The target is a DUF4375 domain-containing protein from Flavobacteriales, possibly a single domain of it: MFTIFGKKKIKEETASNIFINNLLDTIEKGFPEIAGIINDSPEFVACPNISENNSEKFLLIIIAANLQFIPEQFNNCQDDRMLDLIYSQLAKVFGVEKERLEGLIKDYQNYIAKVNLPSKNTVYGISKAIFGKYELNQFQDEYFKNMKSPNPMFLKRLDDAIDCFIWNWTGFKDKYQVTQ

The starting binder is an antibody Fv: VH: QVQLLESGGKLVKPGGSLRLSCAASGFTFSDYDMIWIRQAPGKGLEWISYISDSGSIAIYADSLMGRFTISRDNAKNSLYLQMNSLRTEDTAVYYCAREPPPRTSSGDPYISFDHWGQGTLVTVSS VL: DIVMTQSPLSLPVTPGEPASISCRSSQSLLDSEGNNYLEWYLQKPGQSPQLLIYLASNLYSGVPDRFSGSGSGTDFTLKISRVEAEDAGVYYCMQSFFYPLTFGGGTKVEIK

The site combines the target's N-terminal stretch, including F5, K8, K9 and I10, with a patch formed by I18, W167, F172, K175 and Y176. Binder residues carry H: (heavy) or L: (light) and are numbered sequentially along each chain; target residues have no prefix. All structures and binding outcomes are computed, not measured. The parent is the best design so far.

## Variant 1

L:E33, in CDR-L1, grazes I4. Is L:E33W predicted to bind better than the parent?

Result: No, they are on par. Tryptophan packs against F5 without clear benefit, and the parent stays.

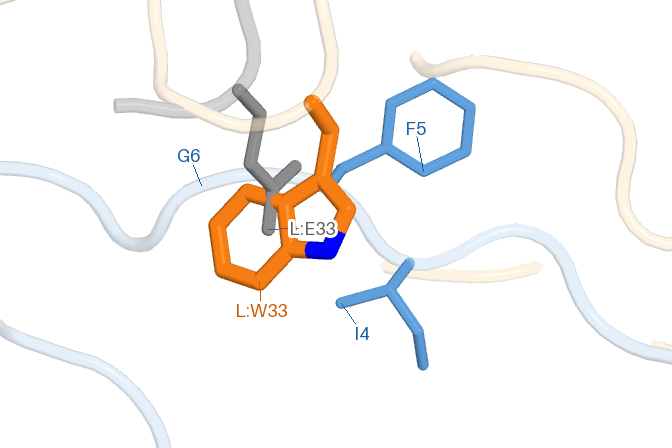
L:E33W near I4, F5 and G6, with the old side chain gray, the new orange and target residues blue. These views use one predicted model apiece and draw its polar contacts as dashes; only those that persist from model to model count as bonds in the text.

## Variant 2

L:L30 makes no steady target contact, while L:F98, in CDR-L3, packs against K9, I10 and T179. Is L:L30V with L:F98E predicted to be affinity-enhancing, affinity-reducing or affinity-neutral?

Result: Affinity-enhancing, and both carry forward. Valine stays clear of the target, and glutamate keeps only K9. Negative charge may suit this lysine-rich stretch, but neither substitution is tested alone.

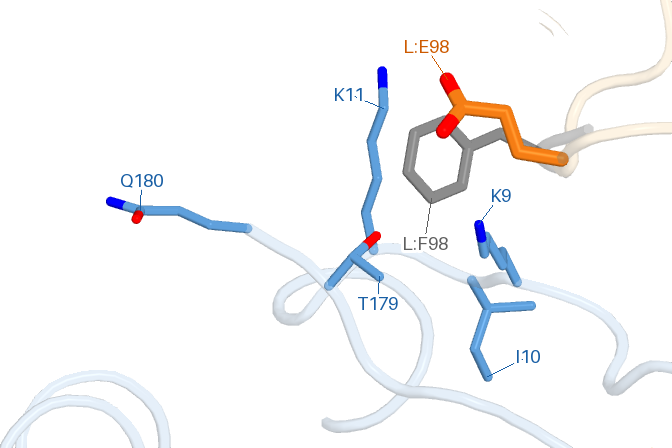
L:F98E near K9, I10, K11 and T179.

## Variant 3

L:E33 now brushes F5. How does L:E33Y affect predicted binding?

Result: Positively, and it is kept. Tyrosine packs against I4, F5 and G6. L:N35 gains a hydrogen bond to I4's backbone and L:L55 reaches F5, although L:D1 loses its K11 salt bridge. Tyrosine may fit this loop better than tryptophan, though their parents differ.

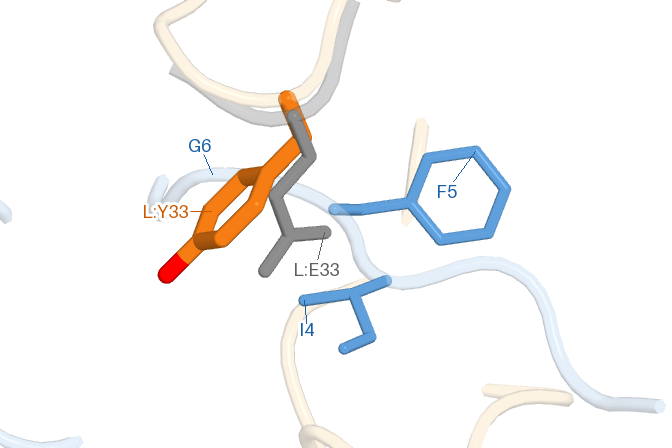
L:E33Y beside I4, F5 and G6.

## Variant 4

H:Y50, in CDR-H2, hydrogen-bonds to K8 and Y176 and packs against the latter; H:D108, in CDR-H3, rests against K7. Does H:Y50W with H:D108L damage the modelled interface?

Result: Yes, binding likely suffers badly, and the parent stays. No reliable pose emerges. Losing the tyrosine hydroxyl or an acid beside a lysine could be responsible.

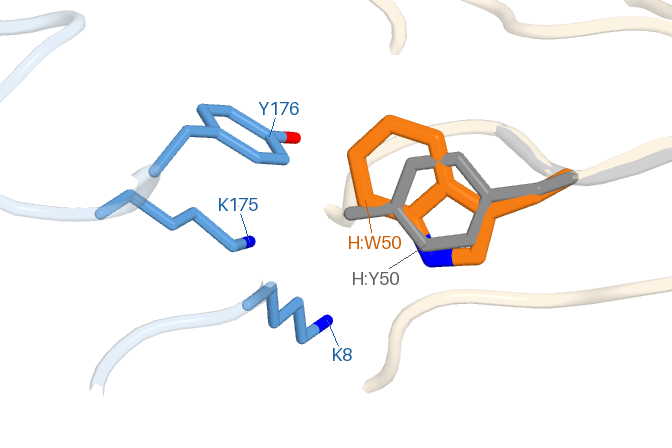
H:Y50W laid onto the parent's pose, near K8, K175 and Y176.

## Variant 5

H:E99, in CDR-H3, forms a salt bridge with K8, and L:E98 lies against K9. Would dropping the variant with H:E99W and L:E98W mean missing a better binder?

Result: No, drop it; predicted binding declines steeply. The model cannot place it confidently. Two bulky rings replace acids facing lysines, plausibly costing both charge pairing and fit.

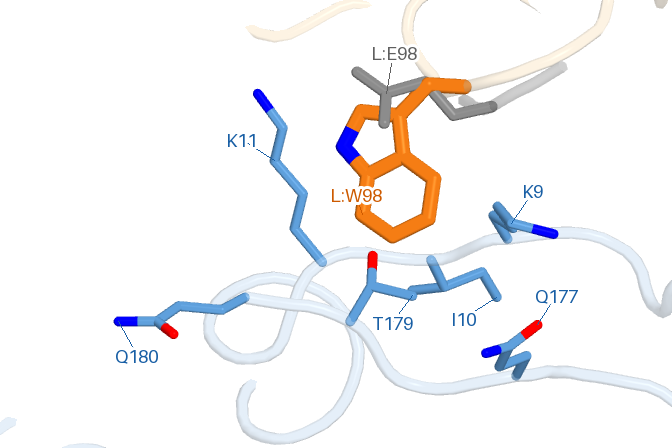
L:E98W laid onto the parent's pose, near K9, I10 and K11.

## Variant 6

H:T104, in CDR-H3, packs against F5. L:Y99, in CDR-L3, packs against K8 and shares a backbone hydrogen bond with K9. Does H:T104H with L:Y99L improve or worsen predicted binding?

Result: It worsens it greatly, so neither is kept. Histidine only grazes F2, and leucine only K9. Lost contacts at either position could explain the decline.

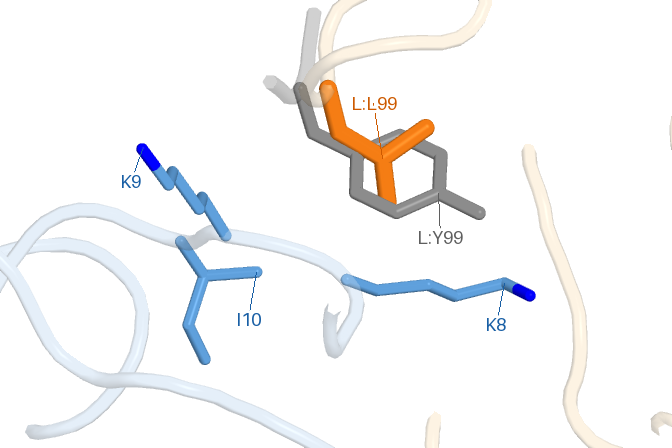
L:Y99L beside K8, K9 and I10.

## Variant 7

H:S52, in CDR-H2, lightly touches K175 and Y176; L:S96, in CDR-L3, has no steady contact. Is H:S52D with L:S96D predicted to outperform the parent?

Result: Yes, and it becomes the parent. H:D52 keeps those light contacts, and L:D96 brushes K8. L:D1 regains K11 and L:F97 gains a backbone hydrogen bond with K9, while H:D33 loses its K8 salt bridge. Added negative charge near lysines may help, though neither aspartate can be credited individually.

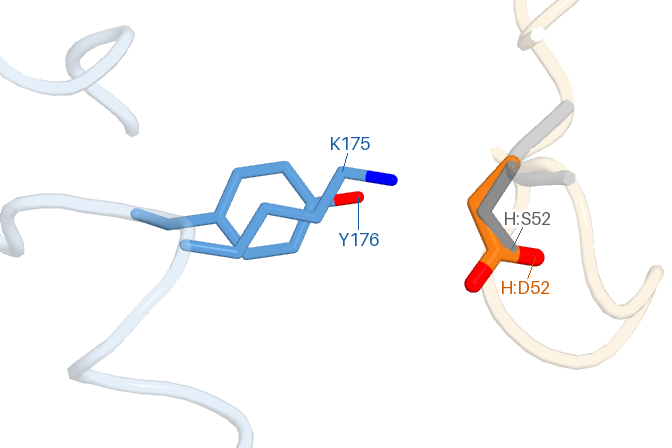
H:S52D near K175 and Y176.

## Variant 8

H:S105, in CDR-H3, just reaches F2. Does H:S105E enhance, reduce or preserve predicted affinity?

Result: It roughly preserves it, and the parent stays. Glutamate finds no steady partner, suggesting that extra charge needs suitable placement.

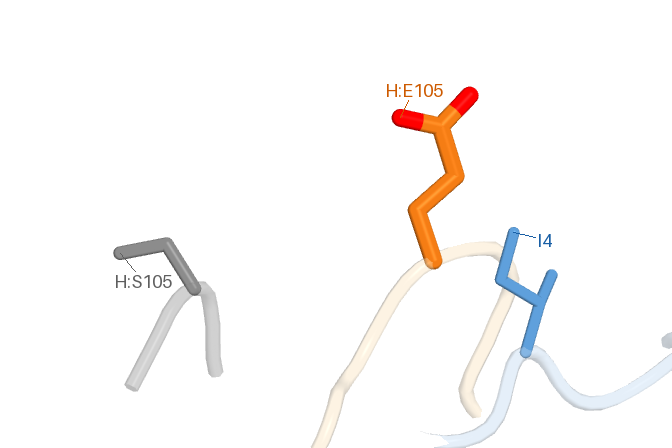
H:S105E near I4, with the parent laid onto the variant's pose.

## Variant 9

L:D31, in CDR-L1, packs against G6 and hydrogen-bonds to its backbone. How is predicted binding affected by L:D31Y?

Result: Very negatively; aspartate stays. Tyrosine instead contacts K9 and Q177, hydrogen-bonding to the latter. The contacts of L:Y33 with G6, L:N35 with F5 and L:D1 with K11 disappear. The ring probably disturbs the close fit around G6.

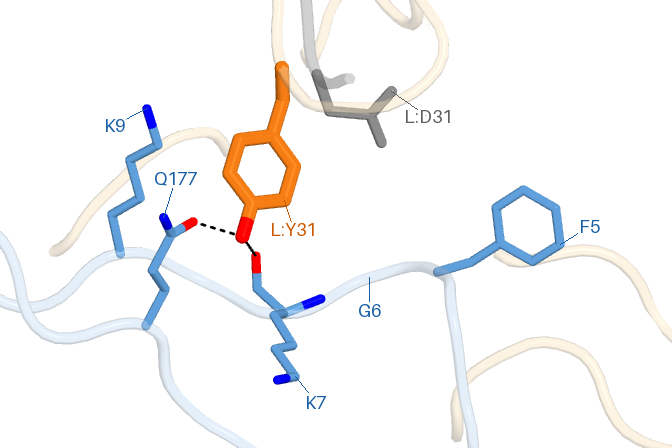
L:D31Y among F5, G6, K7, K9 and Q177.

## Variant 10

H:S105 skims F2, while L:N35, in CDR-L1, hydrogen-bonds to I4's backbone and packs against F5. Does H:S105F with L:N35Q harm the modelled interface?

Result: Yes, severely, and both are discarded. The pose becomes uncertain. Glutamine's extra length may spoil the hydrogen bond, but the phenylalanine could also be responsible.

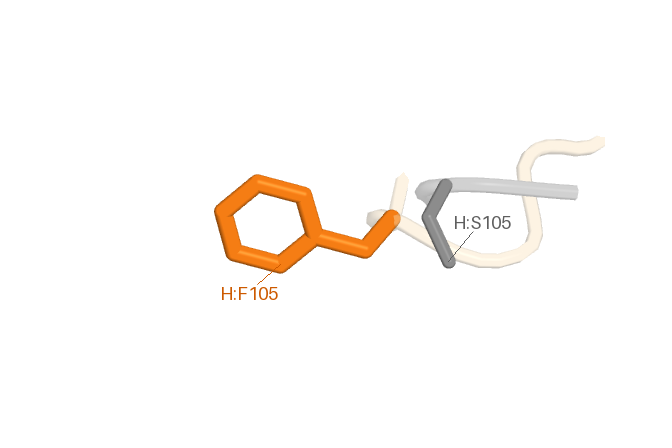
H:S105F laid onto the parent's pose, with no target residue close enough to draw.

## Variant 11

L:D31 holds the backbone of G6. Would skipping L:D31W mean missing a better binder?

Result: No, predicted binding falls sharply, with no trustworthy pose, and the parent stays. Together with tyrosine, this suggests that a large ring cannot replace the short hydrogen-bonding acid.

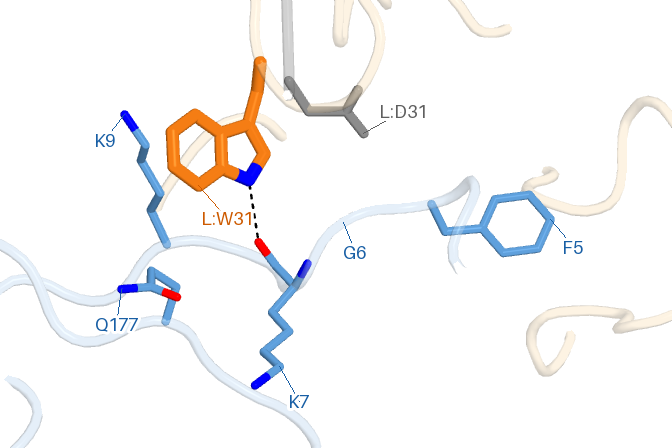
L:D31W with F5, G6, K7, K9 and Q177.

## Variant 12

H:I57, in CDR-H2, packs against I18, W167, F172 and Y176. Does H:I57S improve or worsen predicted binding?

Result: It worsens it greatly, and isoleucine stays. No dependable pose is found. Small, polar serine presumably leaves this hydrophobic patch unfilled.

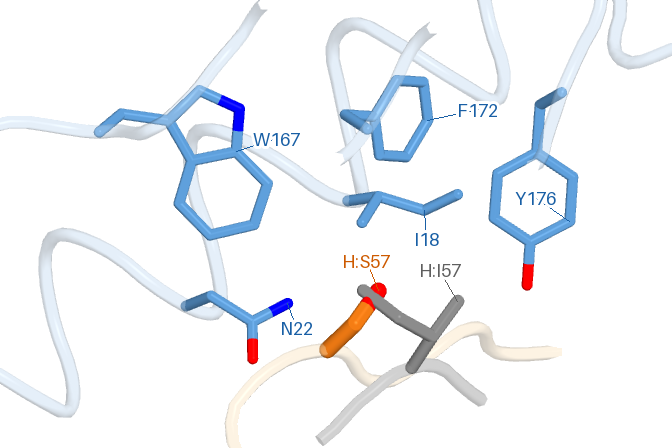
H:I57S with I18, W167, F172 and Y176.

## Variant 13

L:F97, in CDR-L3, packs against K9 and shares a backbone hydrogen bond with it. Is L:F97L expected to bind better than the parent?

Result: Yes, and it carries forward. Leucine keeps both interactions, so the ring seems dispensable, but the contacts do not explain the gain.

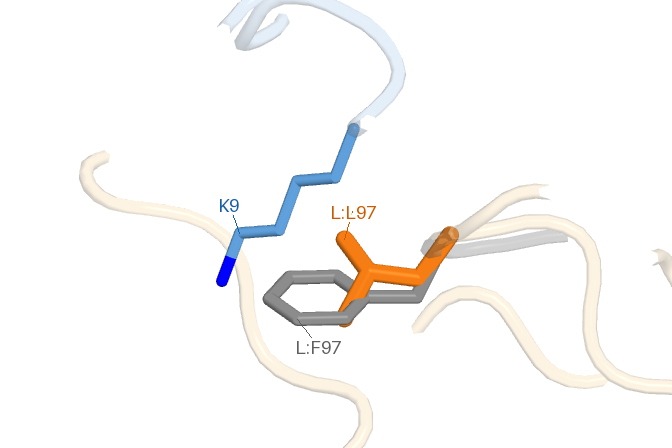
L:F97L beside K9.

## Variant 14

L:Y99 now packs against K8 and I10, its backbone bonded to K9. Is L:Y99L alone predicted to enhance, reduce or preserve affinity?

Result: It reduces it sharply; tyrosine stays. Leucine retains K8 and the backbone bond but loses I10, and H:R103 loses F5. The ring's broader surface probably matters, and this substitution could account for variant 6's decline.

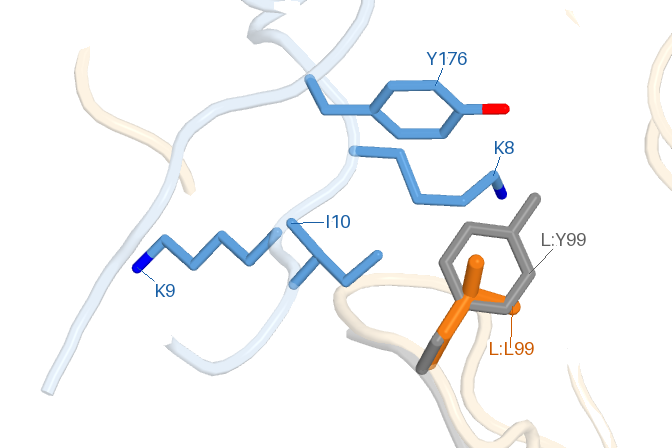
L:Y99L with K8, K9, I10 and Y176.

## Variant 15

H:S56, in CDR-H2, hydrogen-bonds through its backbone to N22; L:Y37, in CDR-L1, grazes F5 and G6. How does H:S56T with L:Y37H affect predicted binding?

Result: Hardly at all, and the parent stays. Threonine keeps the bond and adds packing against W167, while histidine makes no steady contact. H:R103 loses F5, and L:L97 stops packing against K9. Gains and losses may cancel.

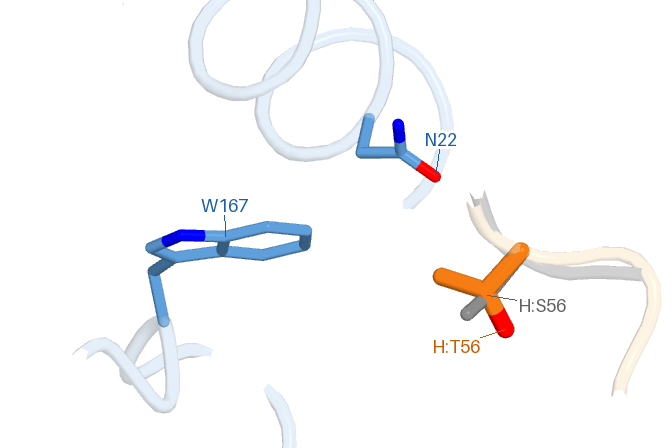
H:S56T near N22 and W167.

## What the target wants

The best design is variant 13, predicted to bind far better than the start. It carries H:S52D, L:L30V, L:E33Y, L:S96D, L:F97L and L:F98E: VH: QVQLLESGGKLVKPGGSLRLSCAASGFTFSDYDMIWIRQAPGKGLEWISYIDDSGSIAIYADSLMGRFTISRDNAKNSLYLQMNSLRTEDTAVYYCAREPPPRTSSGDPYISFDHWGQGTLVTVSS VL: DIVMTQSPLSLPVTPGEPASISCRSSQSLVDSYGNNYLEWYLQKPGQSPQLLIYLASNLYSGVPDRFSGSGSGTDFTLKISRVEAEDAGVYYCMQDLEYPLTFGGGTKVEIK

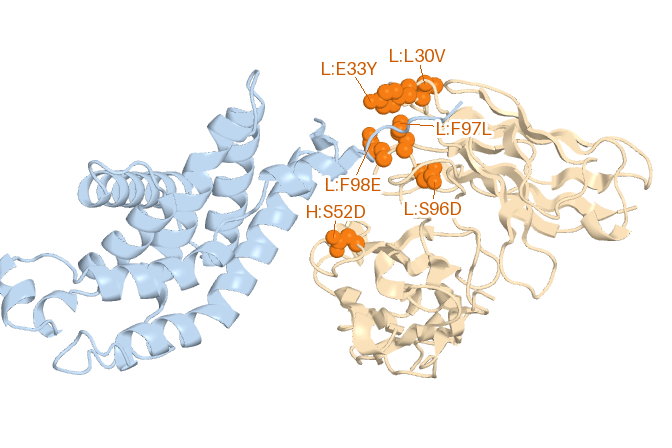
The final complex, with the target pale blue, the binder pale orange and substituted side chains as orange spheres.

Around I4, F5 and G6, the predictions favor tyrosine at L:33 for packing, with short backbone-binding side chains at L:D31 and probably L:N35. Along K8 to I10, they favor tyrosine at L:99 and leucine over phenylalanine at L:97, both pairing with K9's backbone. The patch around W167 calls for hydrophobic bulk at H:I57, with H:Y50 bonding to nearby Y176.

The modelled interface also places acids against lysines: H:E99 at K8, L:E98 at K9, L:D1 at K11, and H:D33 and H:D53 at K175. The predictions argue against large rings at L:31, trimming H:I57 to serine or L:Y99 to leucine, and replacing the acids facing K8 and K9 together with tryptophans.